User: The target is a flavin reductase like domain-containing protein from Bacillota, and the binder is a nanobody.

Target sequence: MNFEEINLKELDFNPFKKVDDWALLTAGTRDEFNMMTVTGVMCGKFFLKPMIQVYAHPDRYTYEFLKDSDYFTVSFFDIPHHPALQVCGKVHGNECDKVAESGLHPIPFENTVIFEEAKMIFVCKKVYHTDVEKENFDSQELFKEYYKDMSTFHTIFLGQIEKALVRNDN

Starting nanobody: QLQLVESGGGLVQAGGSLRLSCTASGSIDFGGWFRQGPGKEREFVAYIFMIDGTTYYADSVKGRFTISRDNAKNTLYLQMNSLKSEDTAVYYCAAARRDLDGPISVWGKGTRVTVSS

The predicted pose of the binder on its target:
Amino acid sequence: MNFEEINLKELDFNPFKKVDDWALLTAGTRDEFNMMTVTGVMCGKFFLKPMIQVYAHPDRYTYEFLKDSDYFTVSFFDIPHHPALQVCGKVHGNECDKVAESGLHPIPFENTVIFEEAKMIFVCKKVYHTDVEKENFDSQELFKEYYKDMSTFHTIFLGQIEKALVRNDN
Amino acid sequence: QLQLVESGGGLVQAGGSLRLSCTASGSIDFGGWFRQGPGKEREFVAYIFMIDGTTYYADSVKGRFTISRDNAKNTLYLQMNSLKSEDTAVYYCAAARRDLDGPISVWGKGTRVTVSS
Repeated sequence: MNFEEINLKELDFNPFKKVDDWALLTAGTRDEFNMMTVTGVMCGKFFLKPMIQVYAHPDRYTYEFLKDSDYFTVSFFDIPHHPALQVCGKVHGNECDKVAESGLHPIPFENTVIFEEAKMIFVCKKVYHTDVEKENFDSQELFKEYYKDMSTFHTIFLGQIEKALVRNDN
Repeated sequence: QLQLVESGGGLVQAGGSLRLSCTASGSIDFGGWFRQGPGKEREFVAYIFMIDGTTYYADSVKGRFTISRDNAKNTLYLQMNSLKSEDTAVYYCAAARRDLDGPISVWGKGTRVTVSS
């Protein structure tokens, strides 16, 4: 396997750069897993521990895997693989086998799944979740922008980073 | 629903040029071109971000292909120069709009480019 664990102080991650704007959120095990492309991944400290924050809407199939799993992974890719991330996003009018259509190669890693093509991976223990609530929006403009026509809201998931893996090319 | 209309494919001799167009029915945040050659998997060609015009290219087309945009018309262009027989493929326009939990993607039906020797 062409990955090595890094110290988080060496992390090369900037969600404001286009290369890091998309990530692949994966939950489940070798025998049964699902993945989806996400934006808005946050990385920082919460509860004095290194955390990844993701969110998912209950309408996404990956949501059920994320709810049922103790762990999830968040994988980042160089631009040549971003077409695969577009395949794993929401697709109008077509059902697809995301592994086959993306061309990505899943690898079992402990009780999670990672992808051979990734440049960087966070292996996260799910430690907290909370539903977005209408009553908690201090900005009504933001609420109306994203939720005015919705009856169900996203769930925010926090994962404590247990490992950060980077690809060893060469 | 967001729709894409492609044009500009055809038959061209090696060393020649073609320009592909892709017009979206509404705003897009990202767009690009992918291609699928005979017996091959679909591969990335070029990508552009609509807000600032930042571009990315597959190594196999760098220096020969140029992707560009016209935000007023919601249109992407792919200028293909110095064409080689290896560039023969169905070319697909793809566009995406950002959403809270990942891109909402739409794909064109494809336009065939054939490069003859």

How does this design sit on the target?

Expert: Mostly through its third binding loop. With each chain numbered sequentially, binder Leu100 rests against target Tyr146, Tyr147 and His154, and binder Pro103 against target Trp22. Binder Arg98 forms a salt bridge with target Asp21, while binder Asp99 and Asp101 pair with target Lys90. Framework aromatics cover target Ile79 and Pro83. All structures and binding effects here are computed, and only experiments could confirm them.

User: What does Phe30→Gln + Asp52→Asn do in the nanobody?

Expert: The pair is predicted to be helpful, and this mutant becomes the template for further replacements. Gln30 keeps the packing against target Trp22, and its amide adds a hydrogen bond to target His82. Neutral Asn52 gives up a salt bridge to target Lys18. The new bond may contribute, but neither replacement is seen alone.

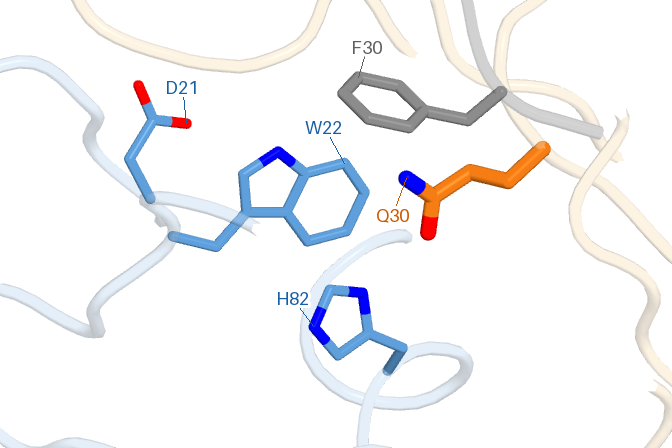
Phe30→Gln near target Trp22 and His82, with the old side chain gray, the new one orange and target residues blue. Each close-up shows one of several predicted models, with close polar atoms joined by dashes; the text follows the consensus of the predictions, so the two can differ.

User: And Gln30→Phe + Ser105→Glu?

Expert: This is a far poorer predicted binder, with no reliable placement on the target. Phenylalanine cannot supply Gln30's hydrogen bond, and glutamate brings length and charge where Ser105 fits against target Gln86 and Gly89.

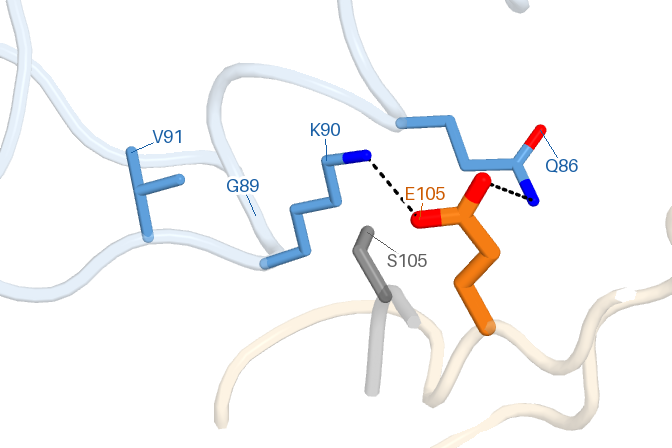
Ser105→Glu beside target Gln86, Gly89 and Lys90.

User: What about Ser105→Asp alone?

Expert: It is predicted to be very damaging, again leaving the binding position uncertain. Ser105 hydrogen-bonds to the backbone of target Gln86. Aspartate is larger and lacks serine's hydroxyl donor, so it probably suits that spot badly.

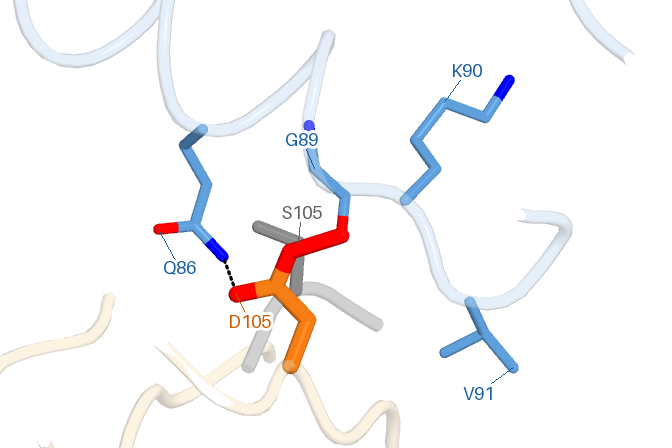
Ser105→Asp beside target Gln86, Gly89 and Lys90.

User: How does Leu100→Arg + Val106→Ile fare?

Expert: The mutant is a poorer predicted binder. Leu100 lies against target Tyr55, Tyr147 and His154, whereas arginine reaches target Tyr146 and Met150 instead. Binder Asp99 also loses its bonds to target Thr39 and Lys90. Position 106 only grazes the target either way, so putting a charge among aromatic rings seems the likelier cause.

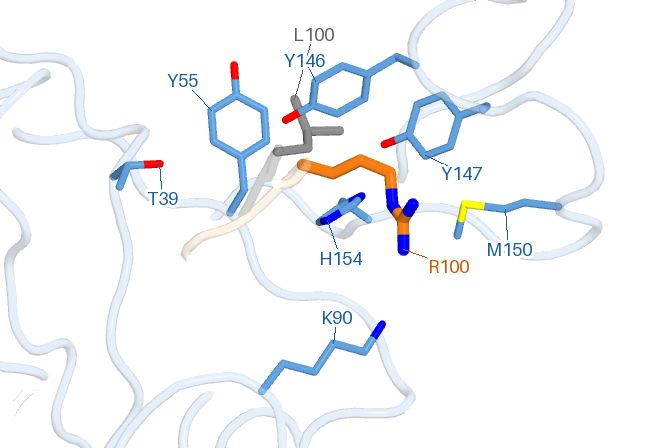
Leu100→Arg among target Tyr55, Tyr146, Tyr147, Met150 and His154.

User: And Ala95→Val + Leu100→His?

Expert: Together they are predicted to be very harmful, and no dependable complex emerges. Valine adds bulk where the binder backbone bonds to target Gln86, and histidine is more polar than leucine. Either could disturb the fit.

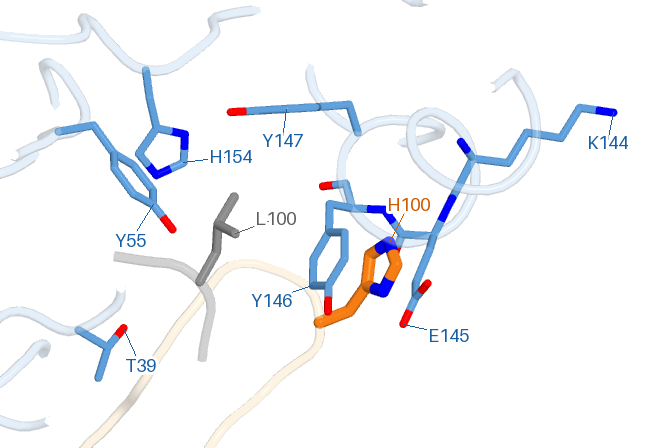
Leu100→His, laid onto the template's pose, near target Tyr55, Tyr147 and His154.

User: What happens with Gly102→Arg?

Expert: It gives a far poorer predicted binder that cannot be confidently positioned. Gly102 makes a backbone hydrogen bond to target Thr39, and the loop may need glycine's small size or flexibility to get so close.

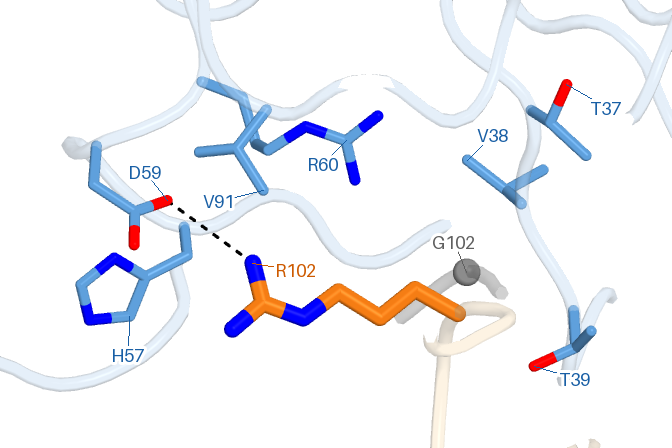
Gly102→Arg near target Thr37, Thr39 and Arg60.

User: What about Ile51→Asp + Arg98→Asn?

Expert: This pair is predicted to be highly advantageous and joins the template. Position 98 trades its salt bridge with target Asp21 for a hydrogen bond to target Trp22 and packing against Thr39. Ile51 has no steady contact, while Asp51 sits near the like-charged target Asp20. The nanobody shifts, bringing its Phe44 onto target Ile79 and Pro80 and its Tyr47 onto Ile79. The short amide and new seating may outweigh that repulsion.

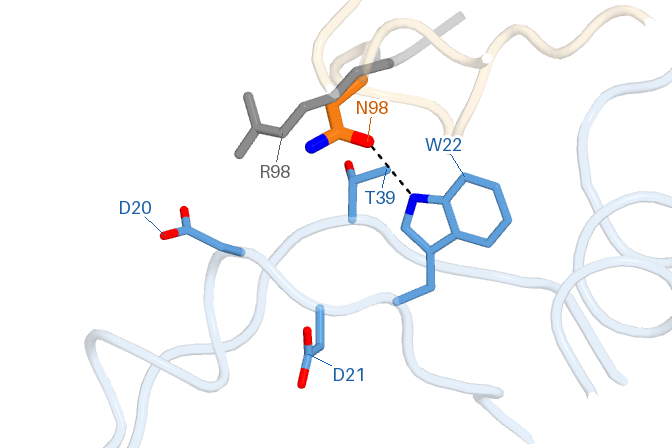
Arg98→Asn near target Asp21, Trp22 and Thr39.

User: And Ala96→Met + Asn98→Arg?

Expert: The result is a far poorer predicted binder. Arg98 regains target Asp21 but loses the hydrogen bond to Trp22, while Met96 keeps alanine's contact with target Trp22 and adds Gln86. The nanobody shifts, and its Tyr47 loses packing on target Ile79 and a bond to His82. The salt bridge apparently cannot compensate.

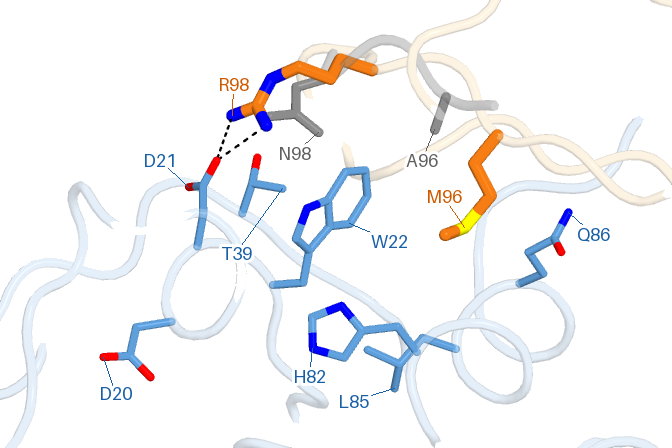
Ala96→Met + Asn98→Arg near target Asp21, Trp22, Thr39 and Gln86.

User: How does Ser105→Asn do?

Expert: It is predicted to be very harmful. Asparagine touches target Gln86, as serine does, and even adds a hydrogen bond to its backbone, so the contacts do not explain the loss.

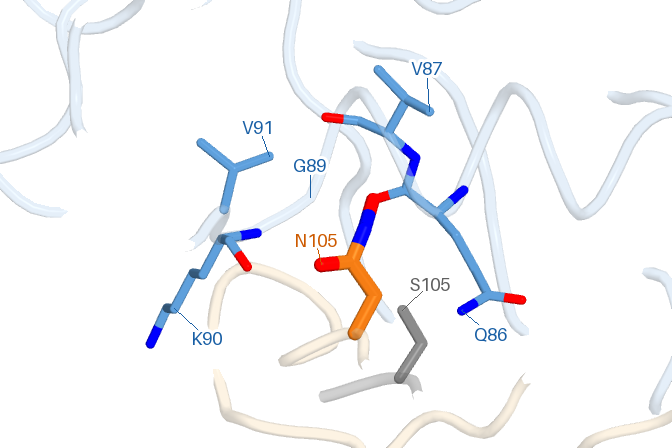
Ser105→Asn beside target Gln86, Gly89 and Lys90.

User: What about Tyr47→Asn + Asp101→Ser?

Expert: These replacements are predicted to be severely damaging. Asn47 loses tyrosine's contacts with target Ile79 and His82. Ser101 retains hydrogen bonds to target Arg60 and His154 but lacks the charge to pair with Lys90. Binder Trp107 also leaves target Pro83 and Gln86, so the losses span several patches.

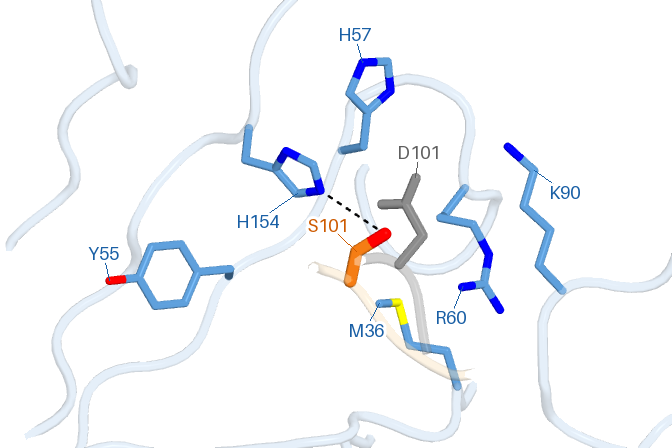
Asp101→Ser near target Arg60, Lys90 and His154.

User: And Asn98→Asp + Asp101→Arg?

Expert: That makes a poorer predicted binder. Asp98 keeps asparagine's contacts but puts a negative charge near target Asp21. Arg101 pairs with target Asp59 in place of Lys90, and binder Tyr47 loses target His82. Either charge change could be responsible.

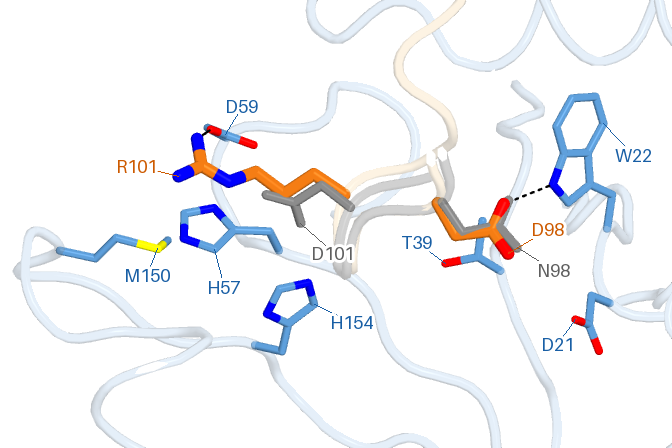
Asn98→Asp + Asp101→Arg near target Asp21, Trp22, Asp59 and His154.

User: What does Asp99→Thr do?

Expert: It is predicted to be helpful and is carried into the template. Both residues bond to target Thr39 through their backbone, so the contacts offer no clear reason for the gain.

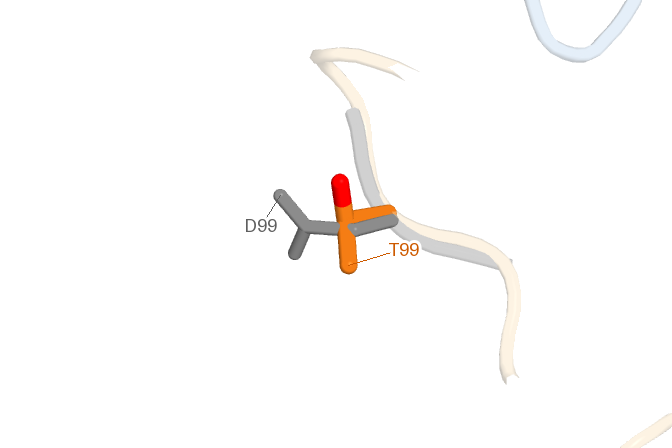
Asp99→Thr, with no target residue close enough to be drawn.

User: How about Phe49→Trp + Asn98→Gln?

Expert: This mutant is a far poorer predicted binder. Glutamine, one carbon longer, still touches target Thr39 but loses the hydrogen bond to Trp22. Trp49 keeps target Ile79 while exchanging Lys18 and Val19 for Asp20, and binder Gln30 loses its bond to target His82.

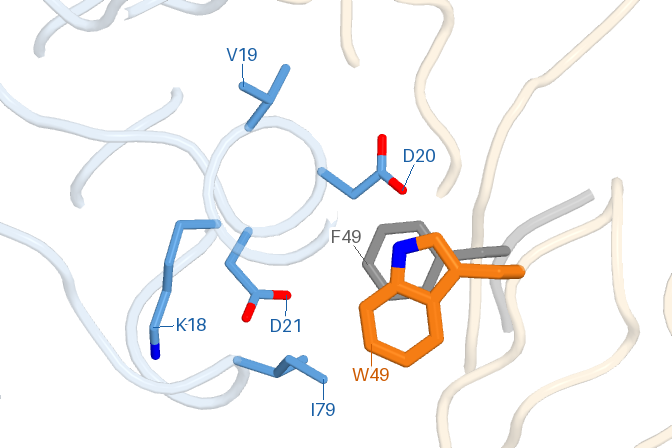
Phe49→Trp near target Lys18, Val19, Asp20 and Ile79.

User: And Phe49→Trp + Tyr56→Val?

Expert: The pair is predicted to be tolerated, with little net change, so the template stays. Trp49 retains phenylalanine's packing on target Lys18, Val19 and Ile79 and bonds to the Lys18 backbone. Val56 keeps target Ile79 but loses Val19. This points to Gln98 as the previous mutant's problem, although tryptophan sits differently in the two.

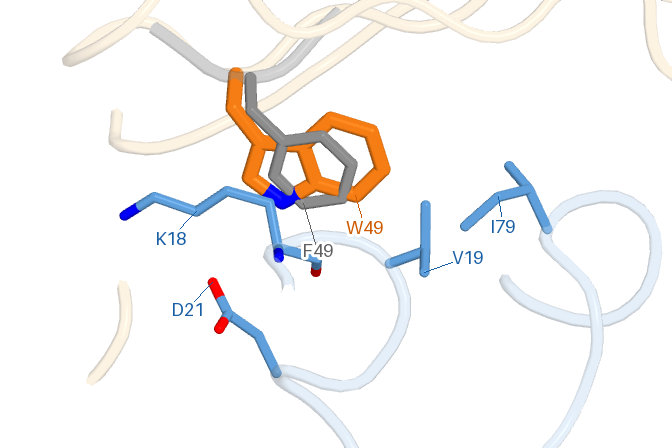
Phe49→Trp near target Lys18, Val19, Asp21 and Ile79.

User: What about Leu100→Trp + Pro103→Arg?

Expert: They are predicted to be very damaging, leaving no trustworthy bound arrangement. Leu100 fits among the target's aromatic rings and Pro103 against target Trp22 and Thr37. Larger residues may crowd both sites, and losing proline may loosen the loop.

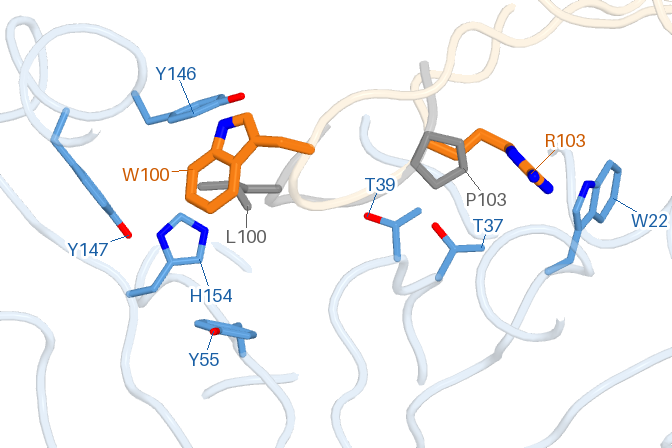
Leu100→Trp + Pro103→Arg near target Trp22, Thr37, Tyr55 and Tyr147.

User: And Ser105→Leu?

Expert: Leucine is predicted to be very harmful, despite keeping target Gln86 and reaching Trp22. Charged, polar and hydrophobic replacements all fare badly here, suggesting that serine's small size matters.

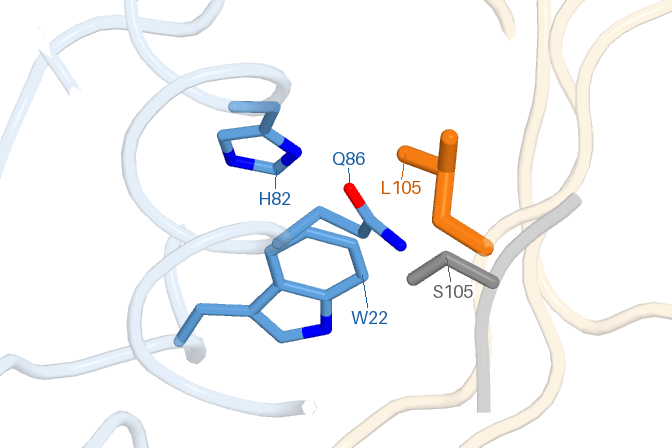
Ser105→Leu near target Trp22, His82 and Gln86.

User: How does Asn98→Lys + Pro103→Thr compare?

Expert: It is a far poorer predicted binder. Like arginine, Lys98 pairs with target Asp21 and forfeits the Trp22 hydrogen bond; it also approaches the positive target Lys18. Thr103 keeps target Trp22 but loses Thr37, and binder Phe44 moves from target Ile79 and Pro80 to Pro83.

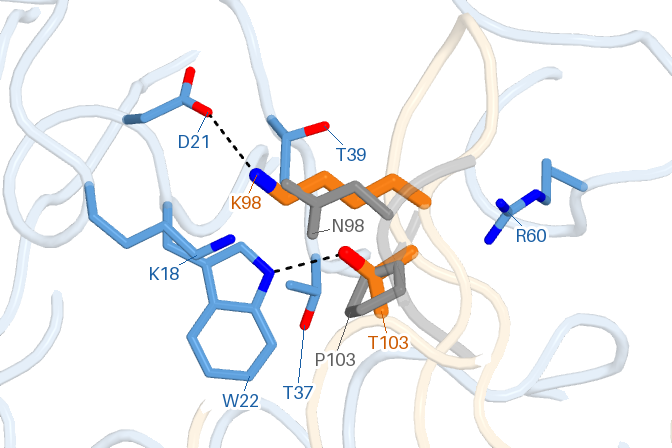
Asn98→Lys + Pro103→Thr near target Lys18, Asp21, Trp22 and Thr37.

User: What about Gln30→Ala + Phe49→Arg?

Expert: The combination is predicted to be strongly damaging. Ala30 still touches target Trp22 but cannot hydrogen-bond to His82. Arg49 abandons packing on target Lys18, Val19 and Ile79 for salt bridges with Asp20 and Asp21. The nanobody shifts, taking its Phe44 off target Ile79 and Pro80. The new charge pairs seem a poor exchange.

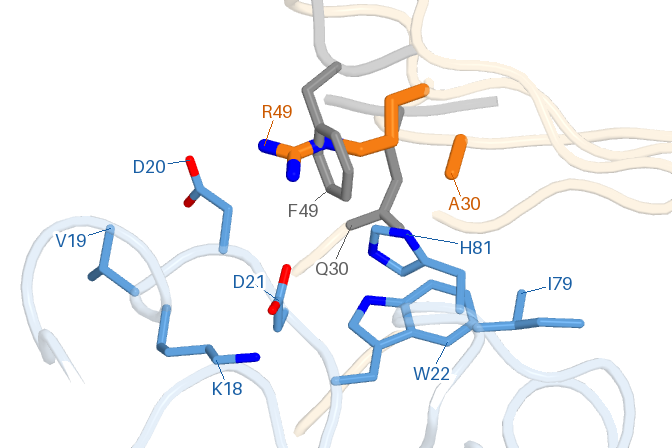
Gln30→Ala + Phe49→Arg near target Asp20, Asp21, Trp22 and Ile79.

User: Which design ranks highest overall?

Expert: The template carrying Phe30→Gln + Ile51→Asp + Asp52→Asn + Arg98→Asn + Asp99→Thr. It is a far better predicted binder than the start, with a confidently modelled interface in which its Asp51 pairs with target Lys18.

Its sequence: QLQLVESGGGLVQAGGSLRLSCTASGSIDQGGWFRQGPGKEREFVAYIFMDNGTTYYADSVKGRFTISRDNAKNTLYLQMNSLKSEDTAVYYCAAARNTLDGPISVWGKGTRVTVSS

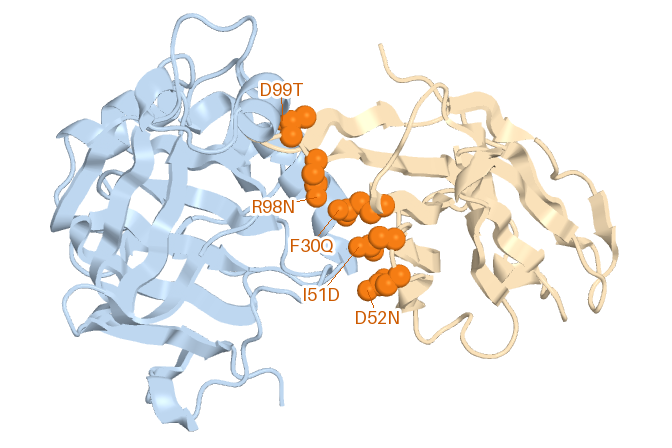
The whole complex, with the target pale blue, the binder pale orange and side chains differing from the start as orange spheres.

User: What does this target want from a binder?

Expert: The predictions favor a closely fitted binder loop: a short neutral amide at 98 for target Trp22, leucine at 100 among target Tyr55, Tyr146, Tyr147 and His154, aspartate at 101 near target Arg60, and proline at 103 against target Trp22 and Thr37. Those preferences come from paired replacements. Single replacements support threonine over aspartate at 99, glycine at 102 and serine at 105.

Outside that loop, they favor binder aromatics at 44, 47 and 49 around target Ile79, and glutamine at 30 beside target His82, with some latitude at binder positions 49 and 56. They argue against enlarging binder residues 100, 102, 103 or 105, placing long or charged side chains at 98, and gaining salt bridges to target Asp20 or Asp21 at the expense of close packing.